# Nanobody design against a Nocardia nova transglycosylase SLT domain-containing protein

Target sequence: MVGIVTYLALAGGSMAHAAEGGTDWNGTKSQNHSWMKVSRAELATKTVDRACDELDLGDQCNNLVPLIVNEKSNHPNANGYWAENYFSPWRTRSGTW

Starting nanobody, numbered sequentially along the chain: QVQLVESGGGLVQAGGSLRLSCAASGLTSGLFLMGWFRQAPGKEREFVAAIFRSGTAFYADSVKGRFTISRDNSKNTQYLQMNSLKPEDTAVYYCAAQRRSYVYGGALSQYWGQGTQVTVSS

Co-folded model of the target and the binder:
């Protein structure tokens, strides 16, 4: 399941972008999937580990956090970062916006 | 570096059982996920099962109910119990693992074993 993050502009302050994430455990598909995305603004106030913990993604944070950290390191001025992990095939994706 | 060594493959009659083992050595701190893939001749490598350090396990639909993955974190070893084996389970089985490093903001590494042959005769 891919969530859609609504981007809100707030008067008089920095724009904030809530972290979002989830898992998609599908008994009829061999492809199980976890994902998260988090804005640079949110990461100004918390670590990627904390952002992932707040999404209650459990063990999936071990897959997702390193991917987000890597994107932030490579693209520090991006507006935000996303990551996905799949078990079948065993593969990861990540990027920015 | 992490090295993965599989054992336990062999020849077995349909309906039989085998237990595969995969021992990890080297820089094994941070091995949060271990698993098995298999490849039959002429086919692409396919996912079989995986298990997190927590014990949470996942299976391909084709093996659910017949295969059980487990791990012994103190030995950095994972096991695949294969029951009710069918000829279509014939393949080279590869151990796989993922390691998370926290150096320089974290890094994800993936490792593969050399494979062990499983042959199921009718």

None of these binders has been made or assayed, so all structures and binding effects are predictions.

## CDR1 and CDR2 contacts

The binder changes F32I, Y102V and G106M together lower predicted affinity. In the starting design, CDR1's F32 rests against target N62 and N63, while the two CDR3 positions only graze the target. The variant cannot be placed reliably, so the cause is unclear, and the starting design stays the incumbent, or best so far.

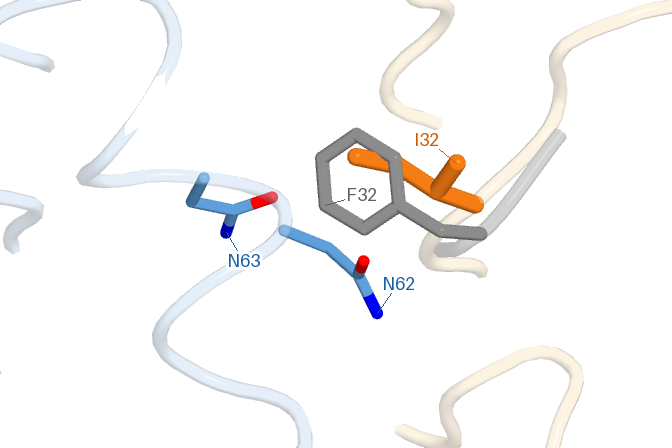
F32I near target N62 and N63, with the old side chain gray, the new one orange and target residues blue. The close-ups each come from a single predicted structure, whose polar contacts are dashed; only those that persist from model to model count as bonds in the text.

With F32M, F52Y and S54K, the nanobody is predicted to bind worse. In CDR2, the incumbent's F52 lies against target D59 and F87, and its S54 hydrogen-bonds to D59. Lysine could complement that aspartate's charge, but is much longer than serine, and no dependable complex emerges to show how it fits.

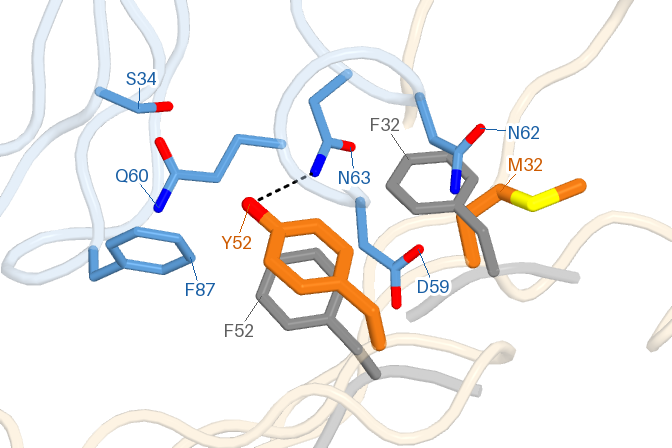
F52Y and F32M with target S34, D59, Q60, N62, N63 and F87.

Predicted affinity decreases with L33M and F58L. Both original side chains meet target aromatics: L33 contacts F87 and W90, and F58 contacts W25 and F87. The replacements are also hydrophobic, so shape may matter here, though their placement is uncertain.

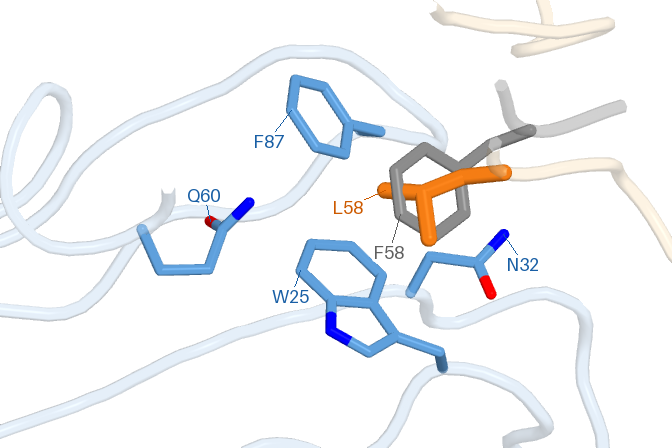
F58L beside target W25, N32, Q60 and F87.

## CDR3 and the neighboring loops

R100L alone is predicted to bind worse. This CDR3 arginine forms a salt bridge with target D49, hydrogen-bonds to N62 and lies along N62, V65 and P66. Leucine can supply neither polar interaction, which plausibly explains why the variant finds no well-defined binding position.

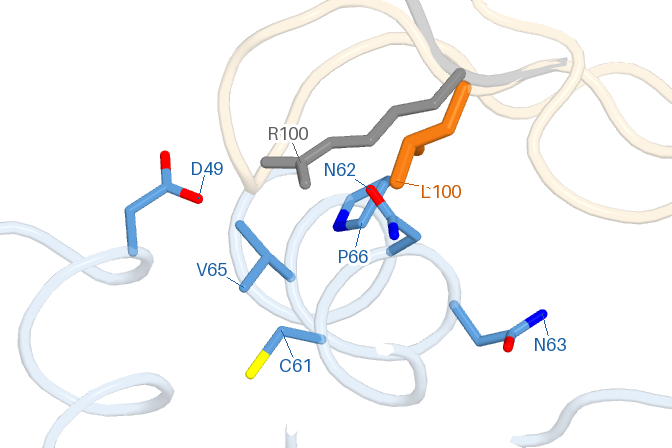
R100L overlaid on the incumbent's pose, with target D49, C61, N62, N63, V65 and P66.

Pairing L33F with S54R decreases predicted affinity. Larger side chains replace both the leucine against target F87 and W90 and the serine bonded to target D59. Crowding is possible, but the modelled complex is too uncertain to blame either change.

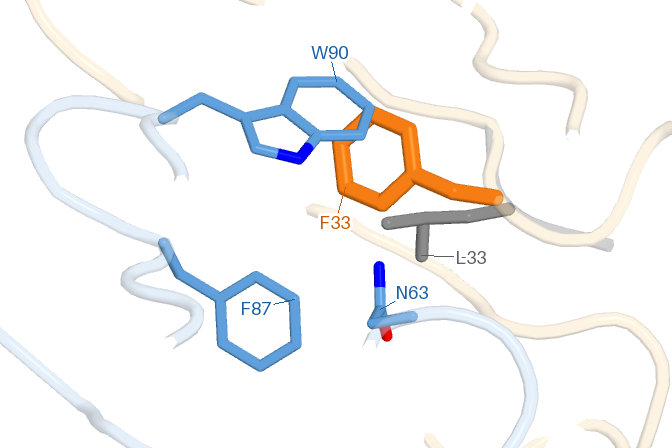
L33F overlaid on the incumbent's pose, near target N63, F87 and W90.

A variant carrying R100G, Y102F and Y104K is predicted to bind worse, with no trustworthy pose. The two tyrosines only brush target N62 and V69, respectively. Glycine, like leucine, gives up the salt bridge to target D49, making position 100 the likeliest cause.

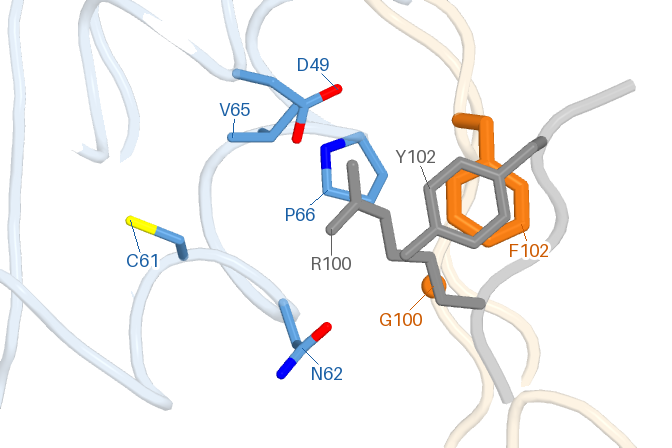
R100G and Y102F overlaid on the incumbent's pose, with target D49, C61, N62, V65 and P66.

R99E lowers predicted affinity. Binder R99 has no consistent target partner, so contacts do not explain the result or the variant's uncertain placement. Reversing the charge might disturb CDR3's shape or be unfavorable near the target's acidic residues.

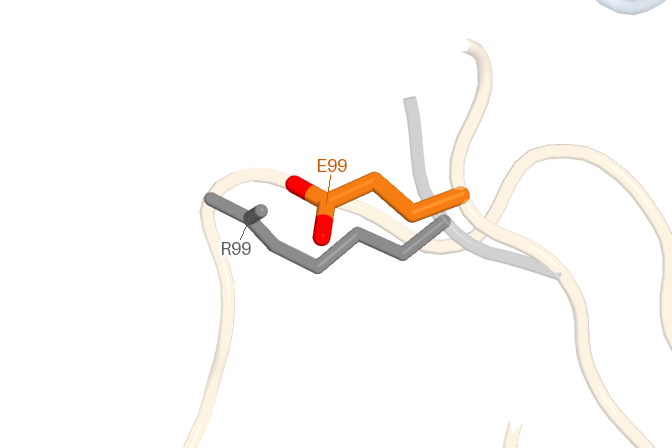
R99E overlaid on the incumbent's pose, with no target residue close enough to draw.

## CDR2 and the surface around target F87

With F52Y, T56R and F58Y, predicted affinity increases, and this variant becomes the incumbent. Y52 keeps the contacts with target D59 and F87 and adds hydrogen bonds to Q60 and N63. Y58 trades target W25 and F87 for contact with N32 and a hydrogen bond to Q60. R56, like the threonine, only skims D59.

Tyrosine offers both a ring and a hydroxyl, which seems to suit this mixed aromatic and polar surface. No change is isolated, however, and F52Y also appeared in an earlier losing combination.

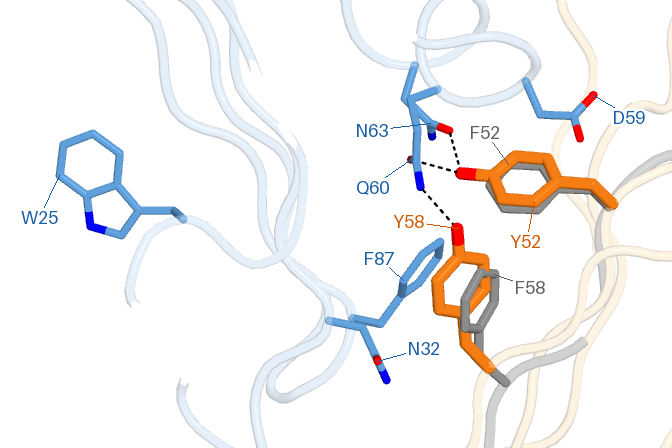
F52Y and F58Y among target W25, N32, D59, Q60, N63 and F87.

The combination F32L, Y59H and G105I is predicted to bind much worse and cannot be positioned reliably. Binder Y59 and G105 had only marginal contact with target N32 and V69, respectively. F32 had the firmer role, against target N62 and N63, and every variant replacing it has lost, though always with other changes present.

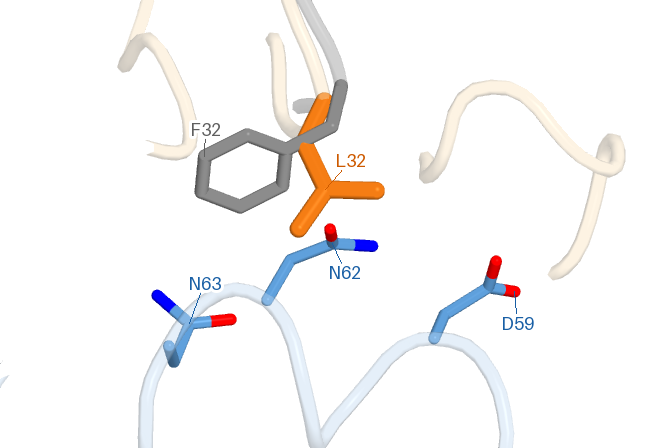
F32L overlaid on the incumbent's pose, near target D59, N62 and N63.

Y59P raises predicted affinity and is carried forward. The tyrosine's faint contact with target N32 disappears and proline gains no stable partner, so direct contacts do not explain the improvement. Proline may instead restrain the backbone at the end of CDR2. In this new incumbent, neighboring Y58 lies against target W25 and F87.

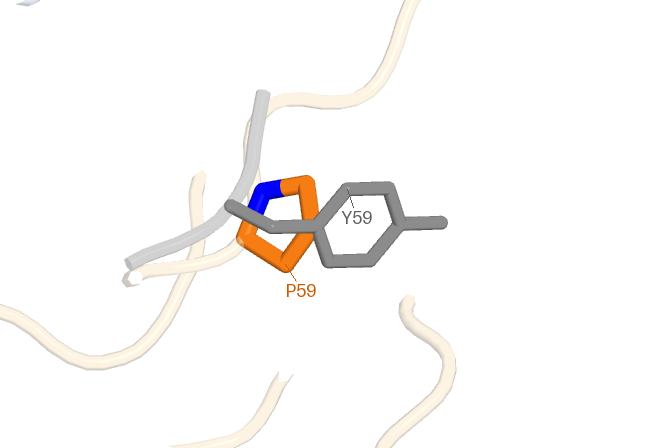
Y59P, with no target residue near enough to be shown.

Predicted affinity falls sharply with Y58L, G106Y and L108K, and the binding position becomes uncertain. Besides removing the ring at 58, the variant puts a bulky residue where glycine grazed target P66. It also introduces a charge where the incumbent's L108 nestles against target N63 and P66.

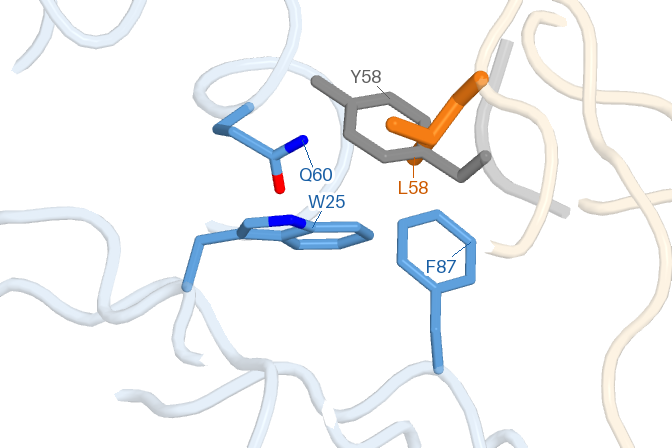
Y58L from the three-change variant, with target W25, Q60 and F87.

On its own, Y58L is predicted to bind worse. Leucine still reaches target F87 but loses W25, suggesting that an aromatic ring spans this patch better. The drop is smaller than in the preceding variant, so G106Y, L108K or both probably added to that loss.

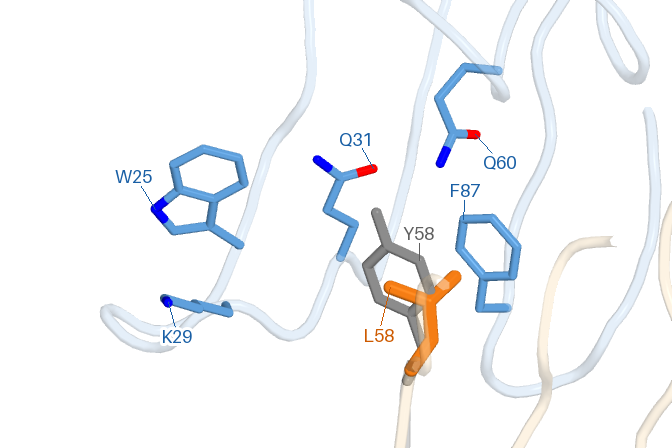
Y58L alone, with target W25, K29, Q31, Q60 and F87.

## Around target W90 and across to CDR2

Q98R with Q110D is predicted to bind far better and becomes the incumbent. R98 retains glutamine's hydrogen bond to target N63 and its contact with W90, and adds a hydrogen bond to N85. D110 stays against W90, as Q110 did. Elsewhere, binder L108 gains target L67 while binder R100 loses target V65.

Arginine's reach and multiple donor groups may let it bridge the two asparagines while lying against the tryptophan ring. The gain nevertheless belongs to the pair of changes.

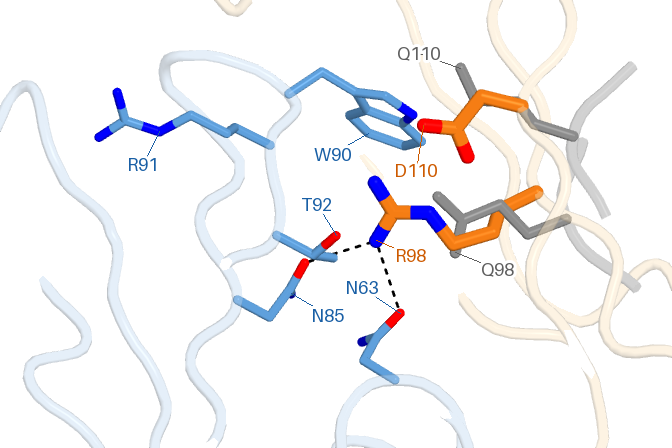
Q98R and Q110D with target N63, N85, W90, R91 and T92.

S54Y, Y58F and D110Y together cause a large decrease in predicted affinity. Bulky rings replace the serine bonded to target D59 and the aspartate beside W90, while the ring on W25 and F87 loses its hydroxyl. Steric crowding is plausible, but there is no reliable complex in which to check it.

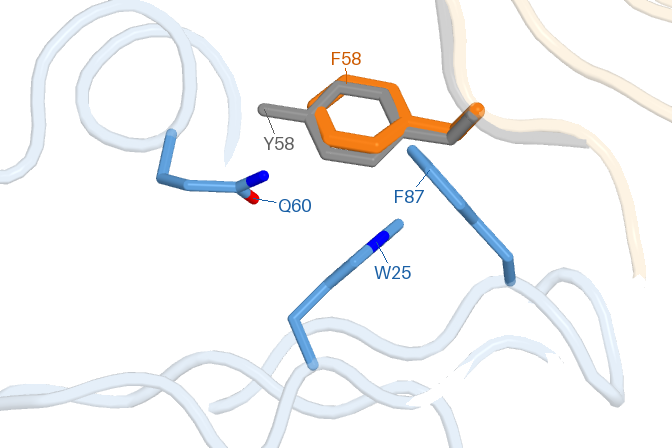
Y58F overlaid on the incumbent's pose, beside target W25, Q60 and F87.

The variant with L33F and Y58F is predicted to bind worse. F33 touches the same target residues as leucine, F87 and W90, so its ring wins no new partner. F58 keeps W25 but loses F87, and binder R100 regains target V65. The larger residue at 33 might shift the packing around F87, although the two changes cannot be separated.

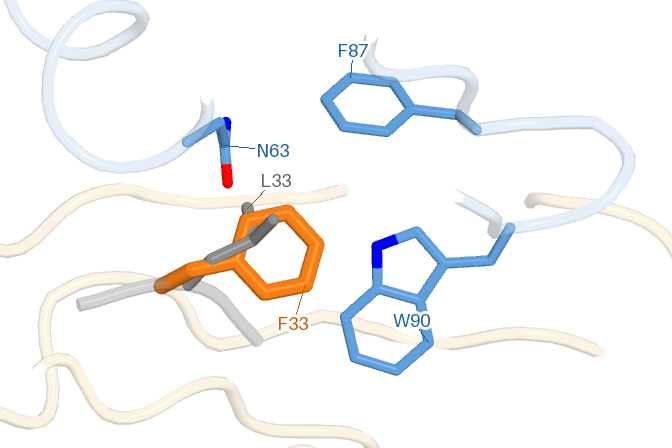
L33F with target N63, F87 and W90.

With R98I, predicted affinity decreases steeply and no convincing pose remains. Isoleucine is hydrophobic enough to sit beside target W90 but cannot hydrogen-bond to N63 or N85. Both glutamine and arginine bond to N63, which suggests that this position needs a long polar side chain.

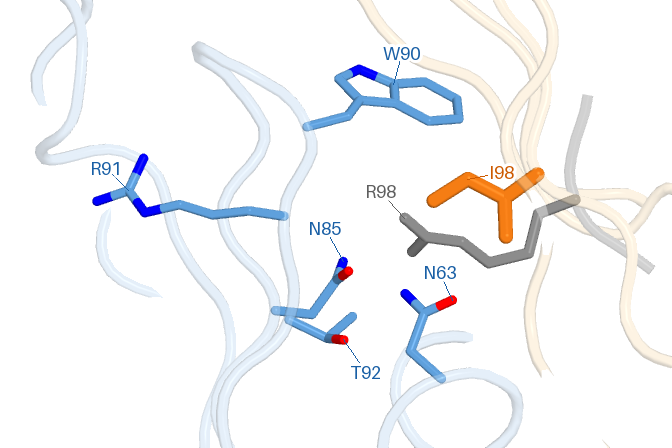
R98I with target N63, N85, W90, R91 and T92.

## What the target wants

The best design overall carries F52Y, T56R, F58Y, Y59P, Q98R and Q110D. It is predicted to bind far better than the start, with a confidently modelled interface.

Final sequence: QVQLVESGGGLVQAGGSLRLSCAASGLTSGLFLMGWFRQAPGKEREFVAAIYRSGRAYPADSVKGRFTISRDNSKNTQYLQMNSLKPEDTAVYYCAARRRSYVYGGALSDYWGQGTQVTVSS

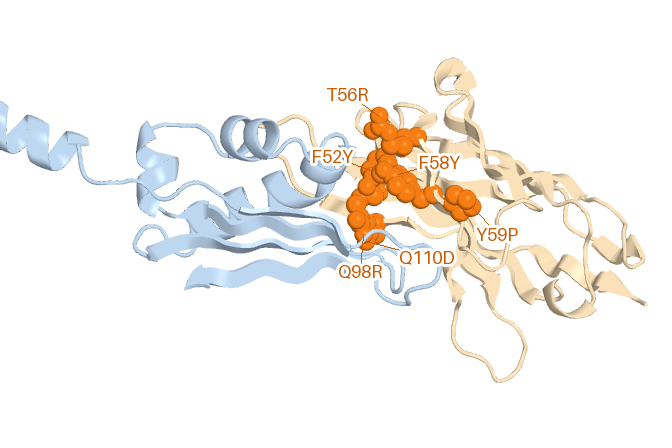
The final complex, with the target pale blue, the binder pale orange and the changed side chains as orange spheres.

The predictions favor a largely hydrophobic seat for the target's aromatics. Binder L33, F37, A96 and W112 surround target W90, joined by R98 and D110. Binder L33, F47, A50, Y52 and Y58 meet target F87, with the ring at 58 also reaching W25. Along the target's helical surface, binder F32 covers N62 and N63, and L108 covers N63, P66 and L67.

Around this packing, the predictions favor well-placed polar groups: binder R98 for target N63 and N85, R100 for target D49 and N62, and Y52 for target Q60 and N63. Target D59 takes a hydrogen bond from binder S54 and, in the final model, a salt bridge from R56. Proline is favored at binder position 59, and nearby binder D61 makes a backbone hydrogen bond with target G27.

The clearest things to avoid, judging by single-change predictions, are aliphatic replacements at binder positions 98 and 100, leucine at 58 and glutamate at 99. Replacing F32, L33 or L108, or enlarging S54, also looks unfavorable, but that evidence comes only from combined changes.